User: What surface does this 91-residue minibinder cover on its target, a thioredoxin from the grass family Poaceae?

Target: MVVVGSADSFASILSKVQDEKLPAVFYYTAVWCGPCRAIAPFISKLSGQYPNIPVYKVDIDLEGFGSKLGGLKVYSVPTFHFYHKGQKTTEIVGADVKKLEAAMDSLNKYVFFI

Starting binder: GNEEIIDMLLEKKGFSKEARELLKKFLRELKKEAEKGAKDPEKKFEEQKKILEKIKDPEKAFMAKRIGYKYFKLLKEGKGEEFIEWLKNNN

Backbone model:
């Protein structure tokens, strides 16, 4: 799992994912989010099970990041955006372990068959 | 005062009067806890954050939590006076 260190780093990563048509998961979180803290061990485990799909952990309180939330349509945490071939194909809002497993497994199947 | 400026800025961000009063109440509680030197300030933030759950508009409740957390951090760093300028420029 990759921890994104700044709003600028996030922008660079997202542009690369889109331009190079890469698989990715963006995990939007905040320090003040109880459900985020509860699911953190699971997300770490899930990321390790799918080494070919990077999971980018994005703290929405990173300096300058607030202006991006509207464009990303992120209105709660945790929120997960799944990218396939550089496009967002799935959004999961909340700490739904079963949906997260299914979405990651689905994305992984596409990655292996390209 | 500072609360009048904060109220005007929150109104410009689309907060209803009820939401502005709830958020202002939360900010006041954060300042009280910072002045008391709370033993576990992160836990006190979590307990008091529940005030914002009364905000009916989920997007504004989310924004209010972000705004409150920034004020909390500034207070911990002794920079509470920087909050209004941050609120003016934060989007």
């Amino acid at each position: 799992m990759v921890v994104v260190g700044s709003a600028d780093s996030f922008a660079s990563i997202l542009s690369k994912v889109q331009d190079e048509k890469l698989p990715a998961v963006f995990y939007y979180t905040a320090v003040w989010c109880g459900p985020c803290r509860a699911i953190a061990p699971f997300i770490s485990k899930l990321s390790g099970q799918y080494p070919n799909i990077p999971v980018y952990k994005v703290d929405i309180d990173l300096e300058g990041f607030g202006s991006k939330l509207g464009g990303l349509k992120v209105y709660s945490v945790p929120t997960f955006h799944f990218y396939h071939k550089g496009q967002k194909t799935t959004e999961i809002v909340g700490a739904d372990v079963k949906k997260l497993e299914a979405a990651m497994d689905s994305l992984n199947k596409y990655v292996f068959f390209i | 005062g500072n609360e009048e400026i904060i109220d005007m800025l929150l109104e410009k961000k689309g907060f209803s009067k009820e939401a502005r009063e709830l958020l202002k109440k939360f900010l006041r509680e954060l300042k009280k806890e910072a002045e008391k030197g709370a033993k576990d300030p992160e836990k006190k933030f979590e307990e008091q954050k529940k005030i914002l759950e009364k905000i009916k508009d989920p997007e504004k409740a989310f924004m209010a939590k972000r705004i409150g957390y920034k004020y909390f951090k500034l207070l911990k760093e002794g920079k509470g006076e920087e909050f209004i300028e941050w609120l003016k420029n934060n989007n």

Model: It covers a largely hydrophobic patch formed by target V31, W32, I60, L69 and Y75 to V77, mostly in loops, with charged R37, D61 and E63 alongside. The binder meets it with helices 3 and 4. All structures and outcomes here are computed rather than measured, so real binding may differ.

User: How do the binder mutations E46D, K49Q, E59D and F62Y do together?

Model: In helix 3, E46 forms a salt bridge with target R37, and K49 hydrogen-bonds to the backbone of target W32. In helix 4, E59 hydrogen-bonds to target Y75, and F62 nestles among target W32, I60, L69, Y75, S76 and V77. The variant underperforms badly in silico, with no reliable placement. Shorter acids may fall short of their partners, or the added hydroxyl may suit the greasy patch poorly, but no single mutation can be blamed.

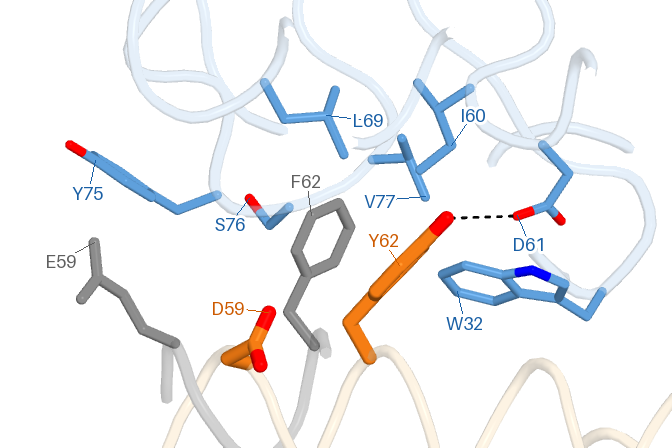
Binder F62Y and E59D near target W32, I60 and Y75, with old side chains gray, new ones orange and target residues blue. Each close-up shows one of several predicted models, with close polar atoms joined by dashes; the discussion ignores those that don't recur across predictions.

User: What about E59W alone?

Model: E59 lies against target Y75 as well as hydrogen-bonding to it. This variant underperforms the parent sequence. Tryptophan touches Y75 without the bond, and its bulk may fit poorly there.

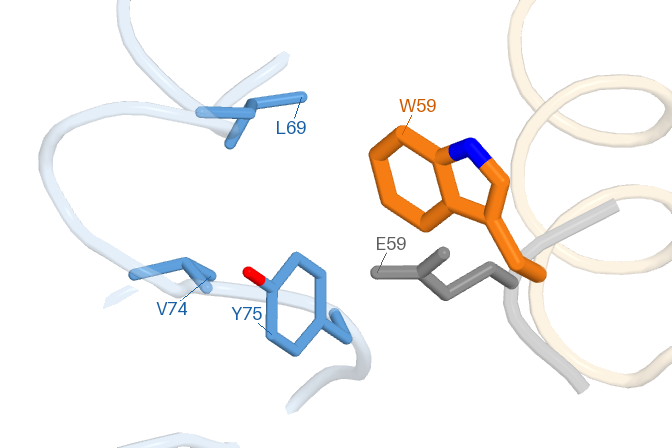
Binder E59W beside target L69, V74 and Y75.

User: And R66I?

Model: R66, in helix 4, rests on target I60 and L69 and pairs with target D61. The variant ties with the parent sequence. Isoleucine keeps only I60, and binder F62 loses target L69, suggesting that the salt bridge and those L69 contacts are dispensable.

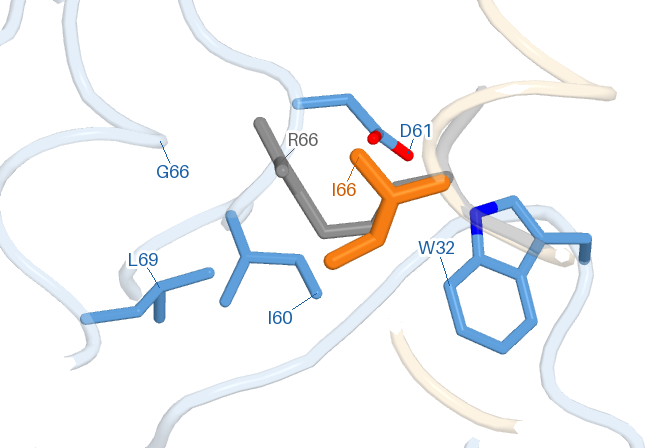
Binder R66I among target I60, D61 and L69.

User: What does N2D do?

Model: N2, in helix 1, has no lasting contact with the target. Performance is about level. Aspartate also stays off the interface, though binder F62 loses touch with target L69.

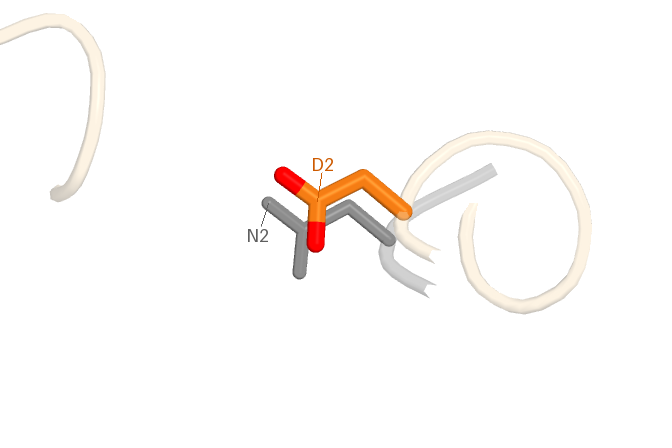
Binder N2D, with no target residue near enough to draw.

User: How does R66M compare?

Model: It replaces the arginine that reaches target I60, L69 and D61. In silico, it underperforms by a wide margin. Methionine keeps both hydrophobic contacts and gives up the salt bridge. Isoleucine gives up that bridge without penalty, so the contacts do not explain the drop.

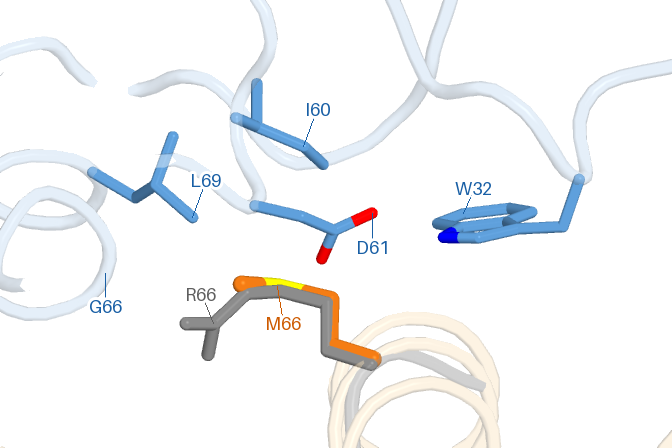
Binder R66M with target I60, D61 and L69.

User: What happens with P58L?

Model: P58, in helix 4, only grazes target Y75. The outcome is essentially unchanged. Leucine is just as marginal, probably leaving its extra hydrophobic surface unused.

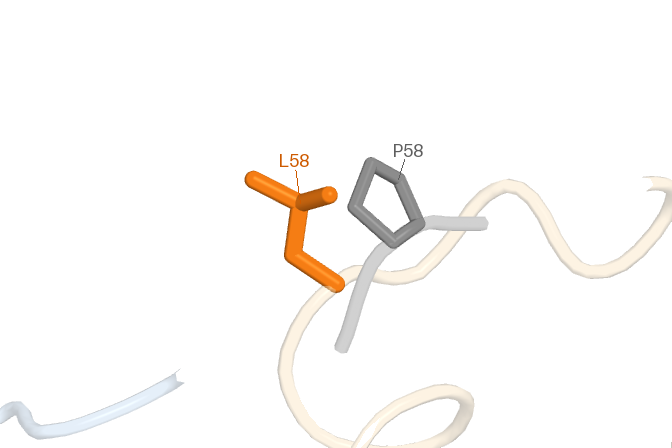
Binder P58L, with no target residue within drawing distance.

User: And E42R, F45R, K65I and N91D combined?

Model: F45 in helix 3 and K65 in helix 4 both lean on target W32. E42 has no stable partner, and terminal N91 brushes target G66 and S67. The combination underperforms. I65 keeps W32 and D91 settles against S67, but R45 leaves W32, and R42 brings positive charge near target R37. Binder E46, F62 and Y69 lose target R37, V77 and D61, respectively. Repulsion and the missing aromatic ring are plausible causes, though neither is isolated.

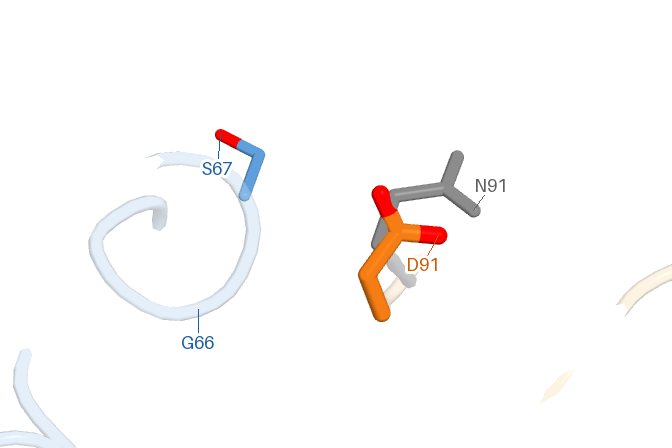
Binder N91D beside target G66 and S67.

User: What about N91E by itself?

Model: N91 only skims target G66 and S67. This variant roughly matches the parent sequence. Glutamate finds no steady partner, binder F62 loses target L69, and binder R66 loses its bridge to target D61. These contacts appear to matter little.

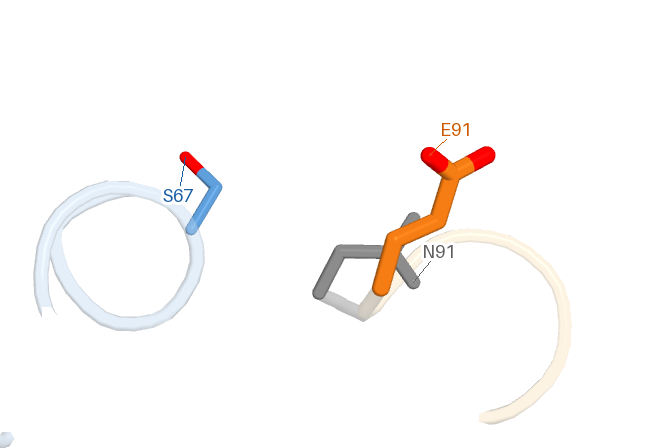
Binder N91E near target S67.

User: How does R66Y fare?

Model: The arginine again starts against target I60, L69 and D61. There is no clear gain or loss. Tyrosine touches target I60 and G66, perhaps making up for what it drops. The starting design remains the parent sequence.

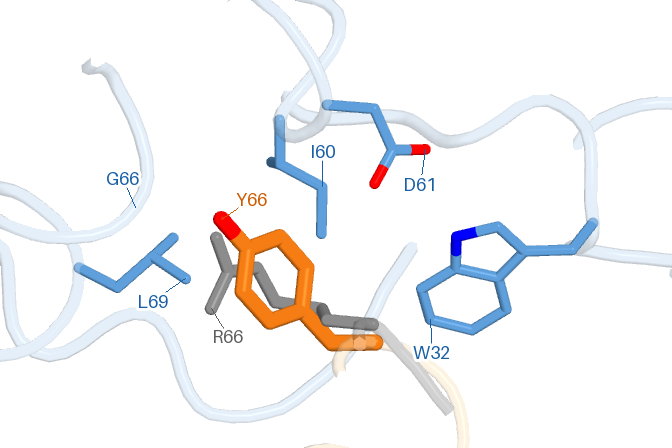
Binder R66Y among target I60, D61, G66 and L69.

User: And E59K?

Model: E59 makes the hydrogen bond to target Y75. The variant outperforms in silico and becomes the parent sequence. Lysine lies against Y75 without that bond, and binder R66 loses its salt bridge to target D61. A slender chain may sit comfortably along the ring, but no new contact explains the gain.

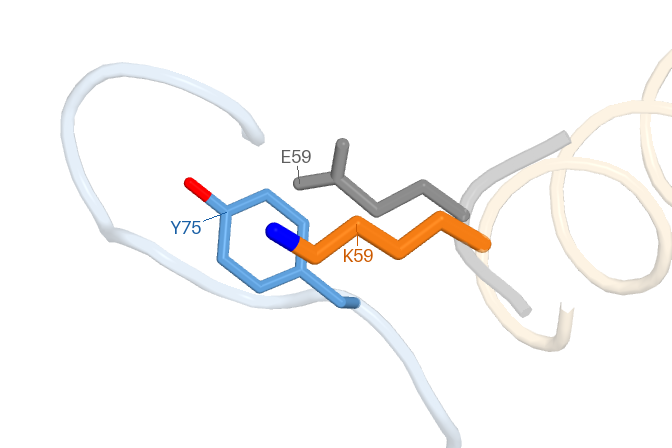
Binder E59K next to target Y75.

User: What does K65W do on that background?

Model: K65 sits against target W32. The variant underperforms the new parent sequence. Tryptophan still touches W32, so the difficulty may be fitting a large, rigid ring into that space.

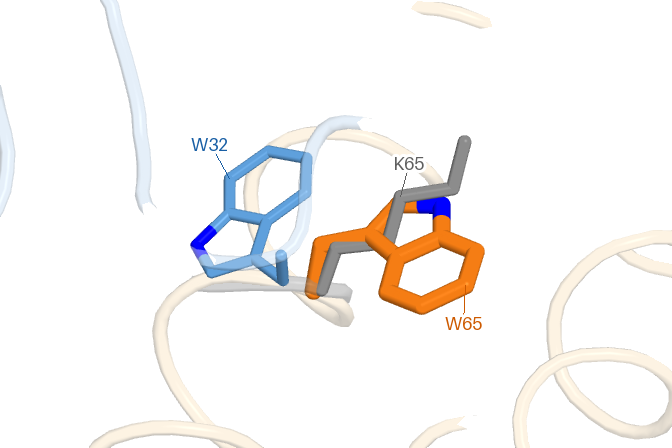
Binder K65W beside target W32.

User: And K65M?

Model: This replaces the same lysine on target W32. It outperforms the parent sequence and is carried forward with E59K. Methionine keeps the contact, plausibly offering the ring a flexible, nonpolar surface without lysine's charge. The gain comes even though binder K49 now sits near the similarly charged target R37.

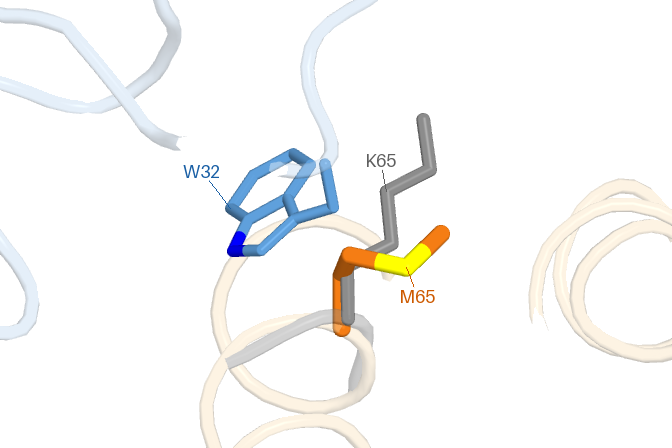
Binder K65M beside target W32.

User: What about F45M, K59D, Y69F and K73H together?

Model: F45 touches target W32, and K59 target Y75. In helix 4, Y69 spans target V31, W32 and D61, while K73 just reaches D61. This variant underperforms heavily, and its position on the target is uncertain. Losing the F45 ring or the Y69 hydroxyl might loosen the fit around W32, but the mutations' effects cannot be separated.

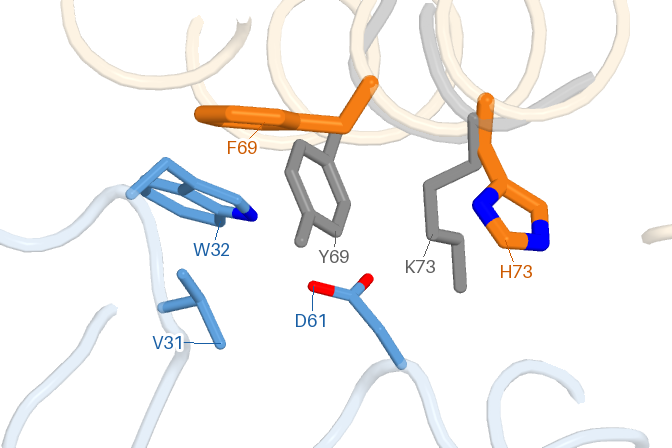
Binder Y69F and K73H, laid onto the earlier design's pose, near target V31, W32 and D61.

User: How does Y69R do alone?

Model: Y69 covers target V31, W32 and D61. The variant severely underperforms in silico, and no dependable binding arrangement emerges. Arginine could in principle pair with D61, but the tyrosine's flat ring probably suits V31 and W32 much better.

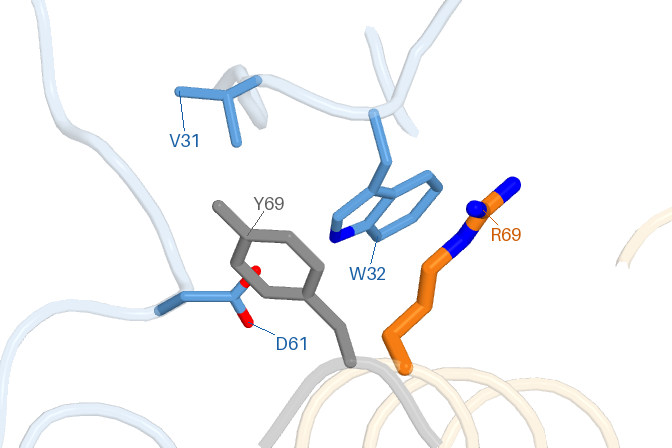
Binder Y69R with target V31, W32 and D61.

User: And K12L, A61W, K70R and E77K?

Model: Of these, only K70 in helix 4 steadily engages the target, through a salt bridge with E63. The result is on a par with the parent sequence, which stays. R70 preserves the bridge and binder W61 reaches target W32, while L12 and K77 make no lasting contact. The added packing may be worth little, or be offset by the other mutations.

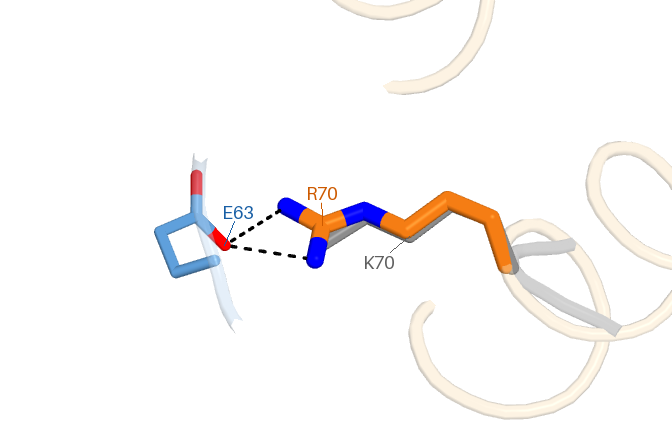
Binder K70R near target E63.

User: What happens with A34M, K59D, F83I and N90D?

Model: K59 rests on target Y75, whereas A34 in helix 2, F83 in helix 5 and N90 in the terminal loop lack stable target contacts. The variant outperforms in silico and becomes the parent sequence. D59 only grazes Y75, D90 brushes target S67, and M34 and I83 stay off the interface. These contacts do not explain the gain. Changes within the binder might contribute, but no mutation earns individual credit.

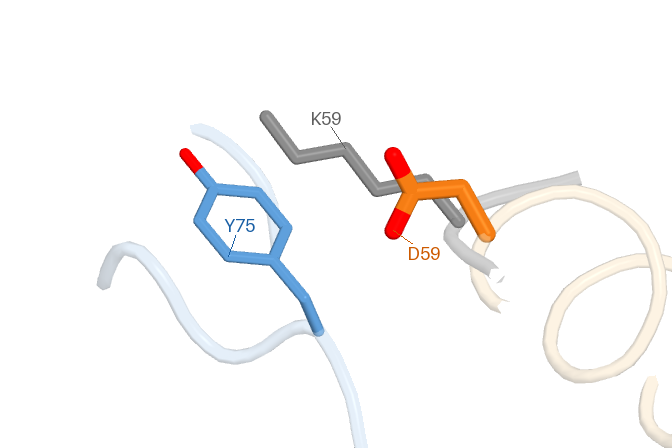
Binder K59D next to target Y75.

User: Which design is best overall?

Model: That last variant, which far outperforms the start in silico and has a confidently predicted interface. Relative to the start, it carries A34M, E59D, K65M, F83I and N90D.

Final binder: GNEEIIDMLLEKKGFSKEARELLKKFLRELKKEMEKGAKDPEKKFEEQKKILEKIKDPDKAFMAMRIGYKYFKLLKEGKGEEIIEWLKNDN

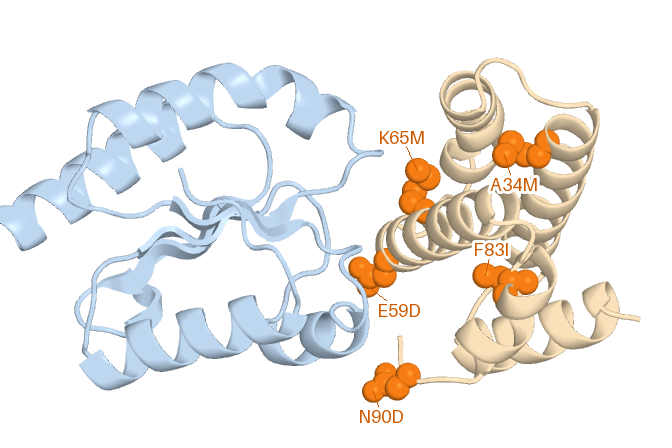
The whole final complex, with the target pale blue, the binder pale orange and side chains that differ from the start as orange spheres.

User: What does this target want from a binder?

Model: The predictions favor aromatic and nonpolar side chains around target W32. Binder F62 spans the central patch, Y69 covers target V31 and W32, and F45 and M65 also flank W32. At position 65, flexible methionine does better than lysine or tryptophan.

Polar contacts line the rim. Binder E46 and K70 pair with target R37 and E63, while binder K49 and K73 hydrogen-bond to the backbone at target W32 and D61. Binder position 59 needs no hydrogen bond, accepting lysine or, in one combination, aspartate. Position 66 tolerates arginine, isoleucine or tyrosine.

For predicted binding, avoid tryptophan at binder positions 59 and 65, methionine at 66 and arginine at 69. Replacing F45 or F62, or placing arginine at 42 near target R37, also looks risky, though that evidence comes only from combined mutations.